Designing a minibinder against a Moraxellaceae PIN domain protein

The target is a predicted nucleic acid-binding protein from Moraxellaceae that contains a PIN domain.

Its sequence, possibly one domain of the protein, is: MMINKPFAIDTNILVYAYNQGSPFHQKAGQFLSQKMTQFDEFGQLSICICQQSCIEFVHSITWHRLERPLTPQQAIDVIDYLQDCGLTIIHPKNTQITTFADLIKTHFSRNKIFDTAITATLKDNGINGIYTANTRDFTDYPFLTVINPLI

The starting binder has 70 residues: SREARRRNMLKMLAYMVKSARTGMKISYPDFFDPDDPLVKKLIEAGERGSSDEEAIERLMEKIVDKVEAQ

Predicted starting complex, target first:
């Protein structure tokens, strides 16, 4: 673990990077492209993404009310492209529901329950950092460093 | 590593060509200047549906060579 563990990127960073109508589109795209060319001494990128965040990305970027929504195939192509560049998708472990239950014992927020599920996956995988545009979604978890890369 | 960065820059250009072929708005990483004649030529090849993959690959190599020389 003591080697440079990556930071996860939250769904909204990826959505902004591919939502052409967002005022953060250029900044999020720049952040992502720079991170996708920054490798550690072991040849690994400094960022990763939760499986849940990939699914949420597909849901958000295909929304018909966006200015230019992606098709479902285009959304999958984005994920495939990022994986091809070396972005690791981290998956929930078989302990996720236990970790999730422990997290809600100390802090419960109904409207952030899916962010709590992401946090459980991060904790189980030893990921102690997240990039997000909405830092309030994750600030209640002391183990987690939360950074907004768009400001 | 330099080789890994180069490989990913080439993959980014290939994805930009794919985006141009499908009419998606092109997202330009900072290190690829949208006003660079080589970048413009690459995007135009994608927009017109060129099947000349060797020419596209040569353009991508030239663009990355230029970025690496900076």
């Amino acid at each position: 673990m003591m080697i440079n563990k990556p930071f996860a990127i939250d769904t909204n960073i990826l959505v902004y990077a591919y939502n052409q109508g967002s005022p953060f589109h250029q900044k999020a795209g720049q952040f992502l492209s720079q991170k996708m060319t920054q490798f550690d001494e072991f040849g690994q990128l400094s960022i990763c993404i939760c499986q849940q965040s990939c699914i949420e990305f597909v849901h958000s970027i295909t929304w018909h009310r966006l200015e230019r929504p992606l098709t479902p195939q285009q959304a999958i192509d984005v994920i495939d492209y990022l994986q091809d560049c070396g972005l690791t998708i981290i998956h929930p472990k078989n302990t996720q529901i236990t970790t999730f239950a422990d997290l809600i014992k100390t802090h419960f927020s109904r409207n952030k329950i899916f962010d709590t599920a992401i946090t459980a996956t991060l904790k189980d995988n030893g990921i102690n950092g997240i990039y997000t545009a909405n830092t309030r979604d994750f600030t209640d978890y002391p183990f987690l460093t939360v950074i907004n890369p768009l400001i | 590593s330099r080789e890994a960065r180069r490989r990913n820059m080439l993959k980014m250009l290939a994805y930009m060509v794919k985006s141009a072929r499908t009419g998606m708005k092109i997202s330009y990483p900072d290190f690829f200047d949208p006003d660079d004649p080589l970048v413009k030529k690459l995007i135009e090849a994608g927009e017109r549906g060129s099947s000349d993959e060797e020419a596209i690959e040569r353009l991508m190599e030239k663009i990355v060579d230029k970025v690496e020389a900076q």

The target's site is mostly helical, mixing hydrophobic residues such as Met36, Phe39 and Tyr81 with polar ones and the acidic Asp77 and Asp84. The binder meets it with its first helix and the following loop. All structures and effects here come from computer modelling and, however plausible, are untested by experiment. Each candidate is made from, and compared with, the best design so far, called the reference.

Mutating Asn8 to Ile and Asp30 to Glu is predicted to diminish binding greatly. In the reference, Asn8 hydrogen-bonds to the backbone of the target's Met36 and Cys85, and Asp30, in the binder's loop, bonds to target Gln30. An isoleucine side chain cannot form such bonds, which may help explain why the candidate has no reliable placement.

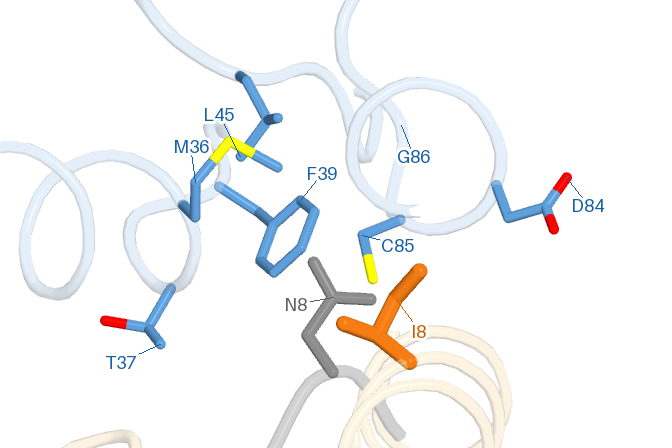
Asn8 to Ile near target Met36, Phe39 and Cys85, with the old side chain gray, the new one orange and target residues blue. In every panel, a dashed line is a polar contact in that particular model; some don't hold up in repeat predictions, and the text doesn't count them.

Met9 to Ser with Asp30 to Thr gives a much poorer predicted binder, whose position on the target is uncertain. Met9 only grazes target Thr37, so disturbing the bond from Asp30 to target Gln30 is a possible cause, though serine could also weaken the helix.

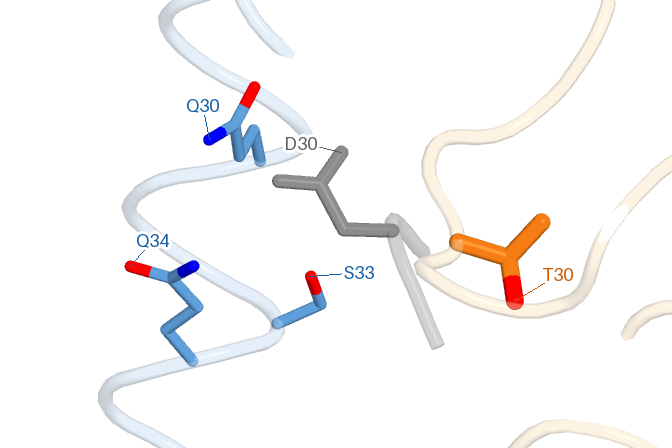
Asp30 to Thr, overlaid on the reference pose beside target Gln30, Ser33 and Gln34.

With Ala4 to Leu and Tyr15 to Val, predicted binding diminishes sharply. The original helix residues rest against target Phe39 and Tyr81, respectively. No convincing complex emerges, perhaps because valine is too short to replace an aromatic ring.

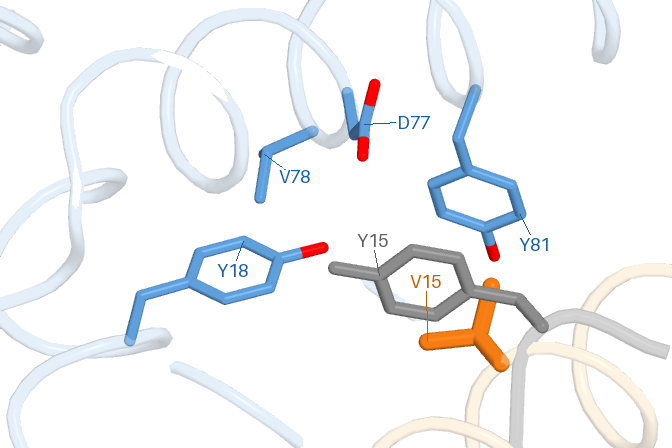
Tyr15 to Val near target Asp77, Val78 and Tyr81.

The candidate with Ala4 to Pro and Asn8 to Lys is a far poorer predicted binder and cannot be placed reliably. Proline may distort the helix beside target Phe39, while lysine may fit badly where asparagine bonds to the target backbone.

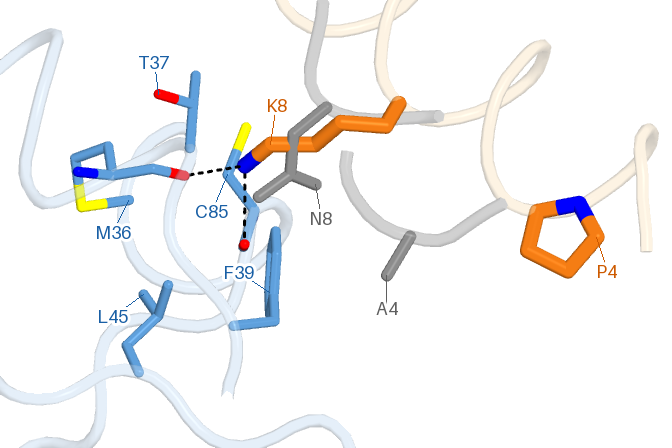
Asn8 to Lys and Ala4 to Pro near target Met36, Phe39 and Cys85.

Changing Lys11 to Tyr and Met12 to Asn is predicted to diminish binding severely. Lys11 forms a salt bridge with target Asp84, and Met12 lies against target Ser33, Met36, Thr37 and Tyr81. Giving up both a complementary charge and hydrophobic bulk plausibly accounts for the uncertain pose.

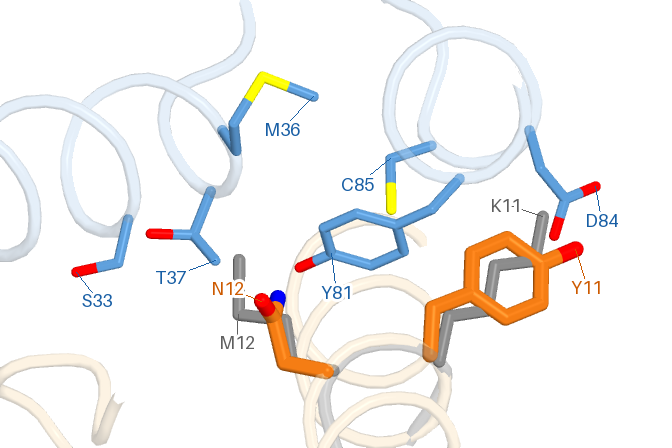
Lys11 to Tyr and Met12 to Asn, overlaid on the reference pose near target Met36, Tyr81 and Asp84.

Asn8 to Arg and Lys25 to Pro make a much poorer predicted binder, with no dependable pose. Arginine may be too large to reproduce asparagine's bonds to the target backbone, but its effect cannot be separated from that of replacing Lys25, which touches target Gln20.

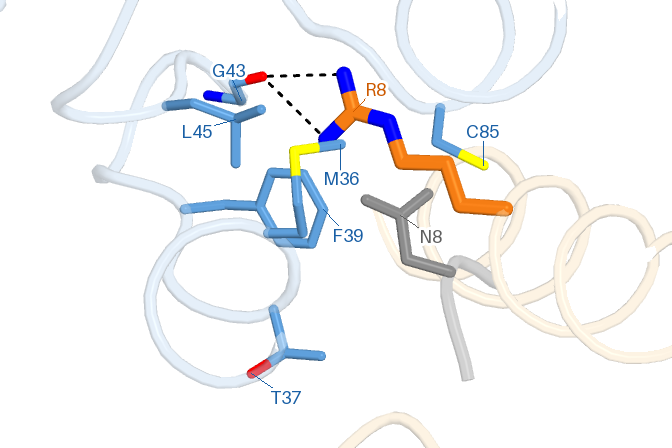
Asn8 to Arg near target Met36, Phe39 and Cys85.

Pairing Lys25 to Ser with Asp30 to Lys greatly diminishes predicted binding. These loop positions originally contact target Gln20 and Gln30. Shortening one and reversing the other's charge may loosen the loop, though the new placement is too doubtful to tell.

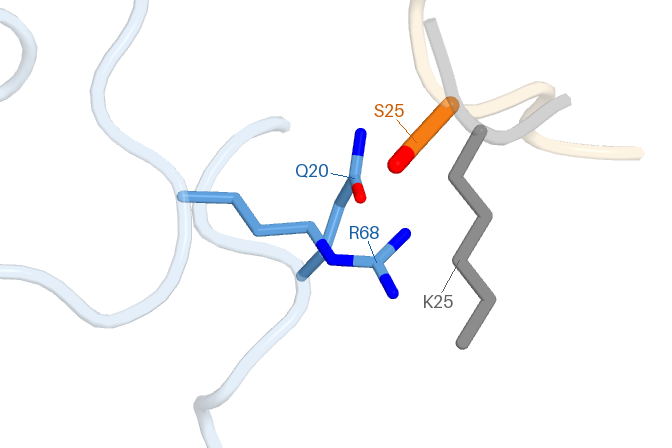
Lys25 to Ser, overlaid on the reference pose beside target Gln20 and Arg68.

Mutating Tyr15 to Phe and Lys25 to Pro is predicted to boost binding greatly, and this candidate becomes the reference. Phe15 keeps the contact with target Tyr81 and adds Asp77 and Val78, suggesting that the ring sits better without its hydroxyl. Pro25 reaches target Arg68 and Leu70 as well as Gln20. It may also stiffen the loop, where the Gly23 backbone now bonds to target Arg68 and Met24 meets target Tyr18. Neither mutation can be credited alone.

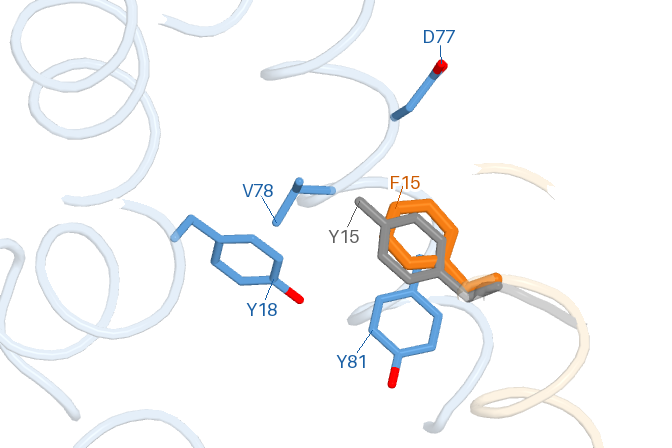
Tyr15 to Phe near target Asp77, Val78 and Tyr81.

Gly23 to Thr, Met24 to Leu and Pro29 to Asn give a far poorer predicted binder, in a different pose. Residue 23 trades target Arg68 for Gln20 and His25. Residue 24 leaves target Leu70, Gln74 and Val78 for Ala17, Gly29 and Leu32, while Asn29 bonds to target Thr37. Replacing glycine and proline may reshape the loop unfavorably.

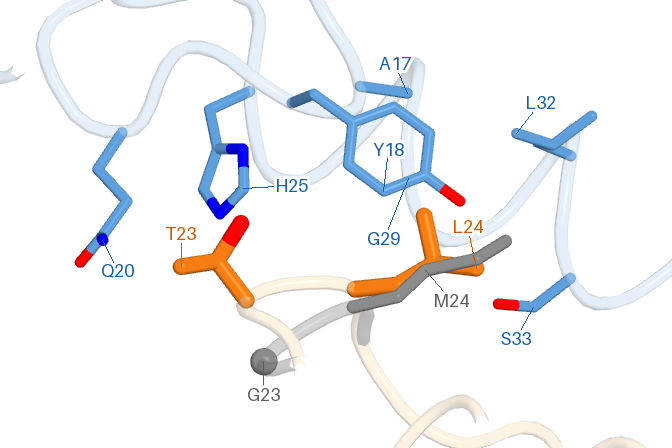
Met24 to Leu and Gly23 to Thr near target Tyr18, His25 and Leu32, with the old binder overlaid on the new pose.

The candidate with Ala4 to Ile and Thr22 to Glu is a better predicted binder, and both mutations are kept. Ile4 offers target Phe39 a larger hydrophobic surface. Glu22 hydrogen-bonds to target Gln74, which threonine scarcely reaches, and binder Lys18 settles against target Asp77. These gains apparently outweigh placing Glu22 near the like-charged Asp77 and losing the contact between Met24 and target Tyr18.

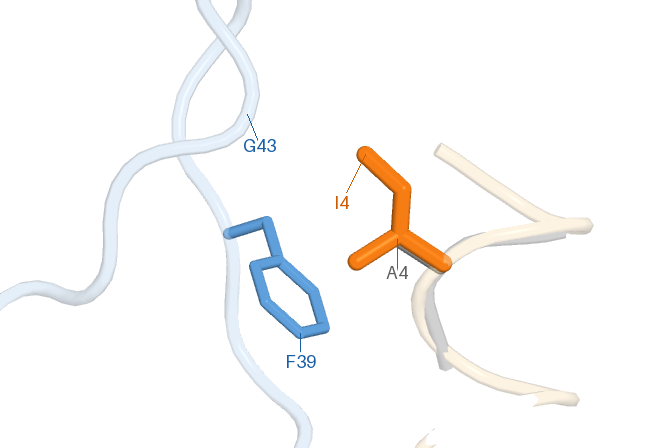
Ala4 to Ile beside target Phe39 and Gly43.

With Met12 to Lys and Tyr28 to His, predicted binding diminishes steeply. Residue 12 gives up target Ser33, Met36 and Thr37 for Tyr81 alone, perhaps because a charge suits this partly hydrophobic patch poorly. Residue 28 makes little contact either way. Hydrogen bonds from Asn8 to target Met36 and from Asp30 to target Gln30 also disappear.

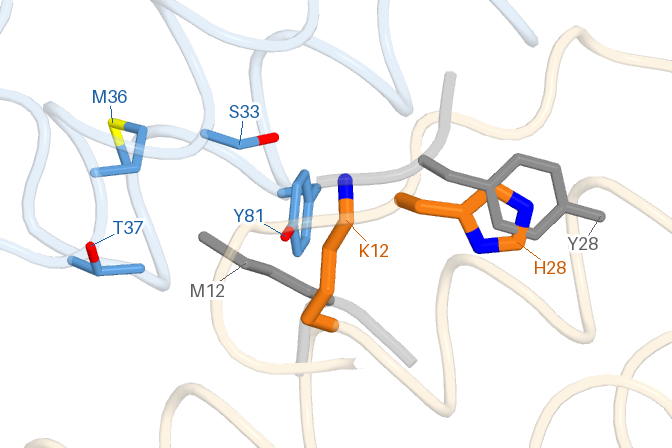
Met12 to Lys and Tyr28 to His near target Ser33, Met36 and Tyr81.

Gly23 to Trp plus Met24 to His yields a much poorer predicted binder. Both new rings touch target Leu70, but the pose moves and hydrogen bonds to target Arg68, Gln74 and Gln30 are lost. The loop may be unable to take this bulk in its former arrangement.

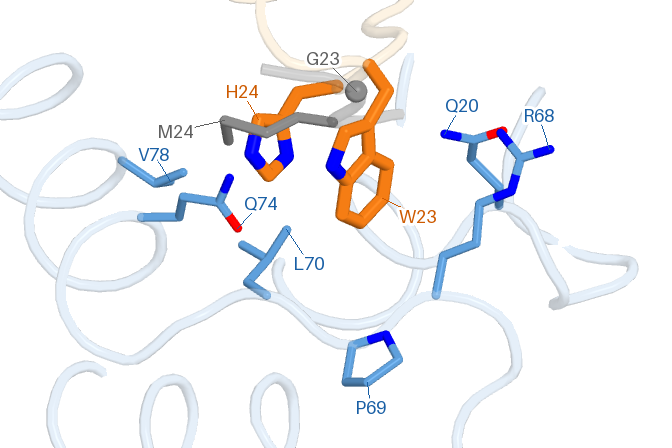
Met24 to His and Gly23 to Trp near target Arg68, Leu70 and Gln74.

Changing Met12 to His and Pro29 to Met is predicted to diminish binding. His12 hydrogen-bonds to target Tyr81 and touches Cys85, while Met29 spreads from target Ser33 onto Met36, Thr37 and Tyr81. The binder shifts, however, separating Ile4 from target Phe39 and breaking the bonds from Asn8 to the target backbone, which may cost more than is gained.

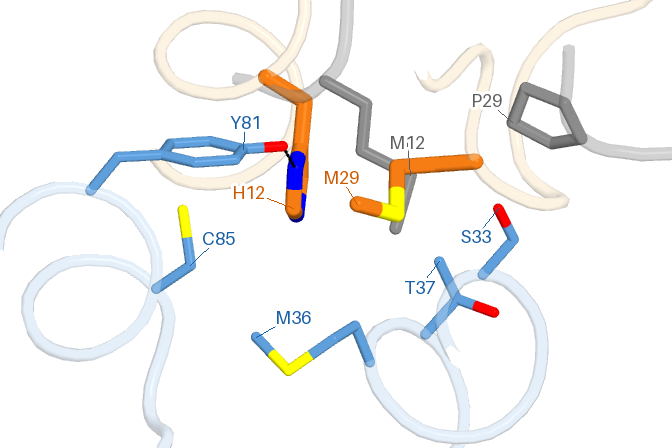
Met12 to His and Pro29 to Met near target Met36, Tyr81 and Cys85.

Phe15 to Asp with Phe31 to Leu makes a far poorer predicted binder that has no trustworthy pose. Aspartate removes the ring lying against target Val78 and Tyr81 and probably repels target Asp77. Leucine may also cover target Thr37 less well than Phe31 does.

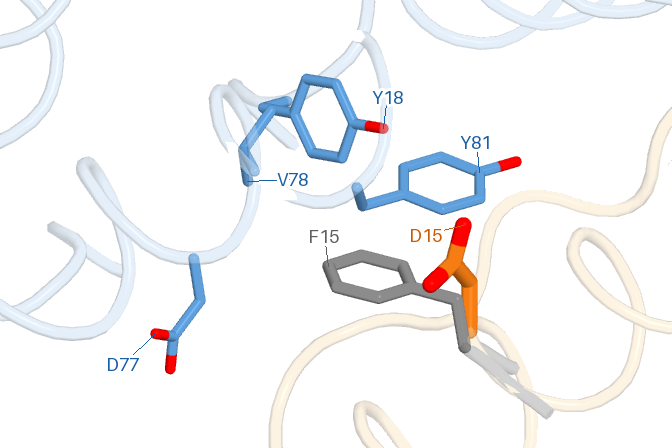
Phe15 to Asp, overlaid on the reference pose near target Asp77, Val78 and Tyr81.

Together, Asn8 to Ile, Met12 to His and Ser27 to Ile are predicted to boost binding, and all three enter the reference. In a shifted pose, Ile8 rests on target Phe39 in place of asparagine's backbone bonds. His12 lies against target Met36, Tyr81 and Cys85, hydrogen-bonding to the tyrosine. Where serine hardly makes contact, Ile27 reaches the target's hydrophobic Tyr18, Leu32 and Met36. Ile4 moves to target Phe42, and Lys11 loses its salt bridge. Ile8 and His12 each appear in a poorer candidate above, so their value seems to depend on the accompanying mutations.

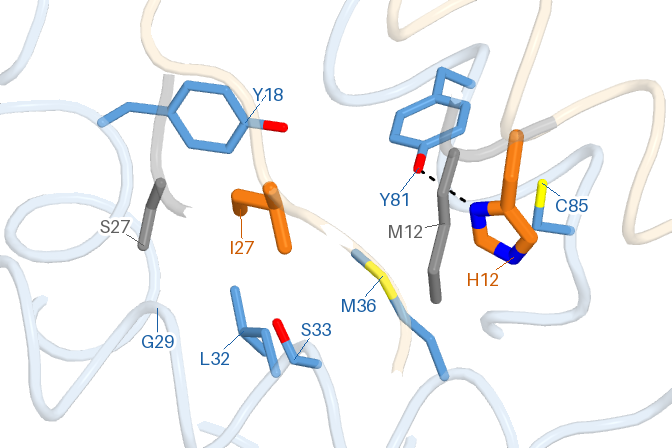
Met12 to His and Ser27 to Ile near target Tyr18, Leu32, Met36 and Tyr81.

Mutating Glu22 to Ile, Pro25 to Glu and Ile27 to Gln sharply diminishes predicted binding. The hydrogen bond to target Gln74 goes, residue 25 releases target Tyr18, Gln20 and His25, and Gln27 leaves the hydrophobic patch as the binder shifts. Polar loop residues seem ill suited to the surface around target Tyr18.

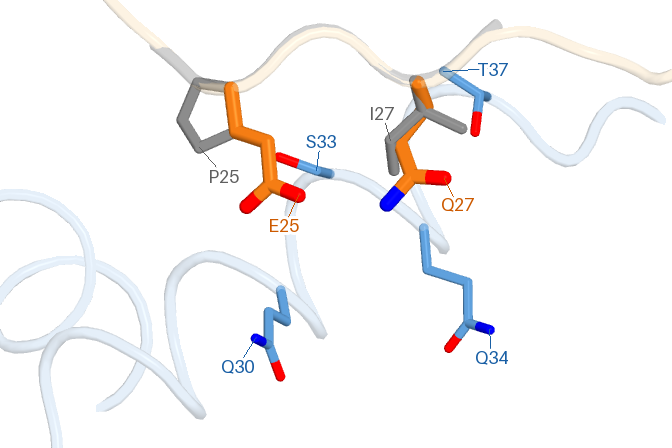
Ile27 to Gln and Pro25 to Glu with target Gln30, Ser33 and Gln34, the old binder overlaid on the new pose.

The best design overall carries Ile4, Ile8, His12, Phe15, Glu22, Pro25 and Ile27, and is a far better predicted binder than the start.

Its sequence is: SREIRRRIMLKHLAFMVKSAREGMPIIYPDFFDPDDPLVKKLIEAGERGSSDEEAIERLMEKIVDKVEAQ

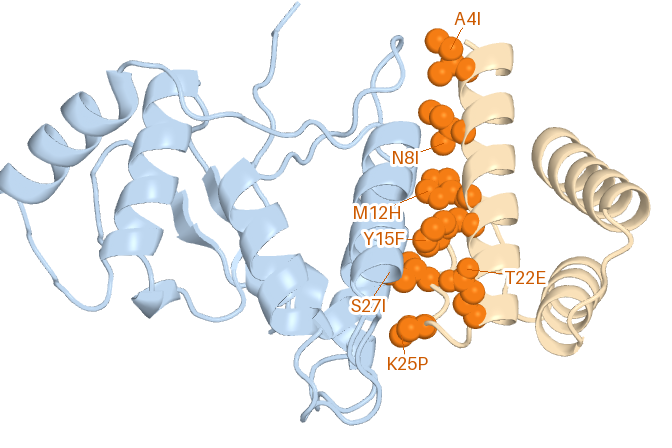
The final complex, with the target pale blue, the binder pale orange and side chains that differ from the start as orange spheres.

Along the binder's helix, the predictions favor hydrophobic side chains at positions 4 and 8 for target Phe42 and Phe39, a hydrogen-bonding ring at 12 for target Tyr81, and a nonpolar aromatic at 15 for target Val78 and Tyr81. Lys11, Lys18 and Glu22 supply polar partners for the target's Asp84, Asp77 and Gln74. In the loop, they favor Met24 against target Leu70, Pro25 and Ile27 around target Tyr18, and Phe31 against target Thr37 and Phe39. Ile8, His12 and Ile27 are supported only as a set.

The predictions argue against charge at positions 8, 12 and 15, a small residue at 15, bulk at 23, polar replacements for Pro25 and Ile27, and changes to Pro29 or Asp30. Because every candidate combines mutations, each of these preferences remains an inference.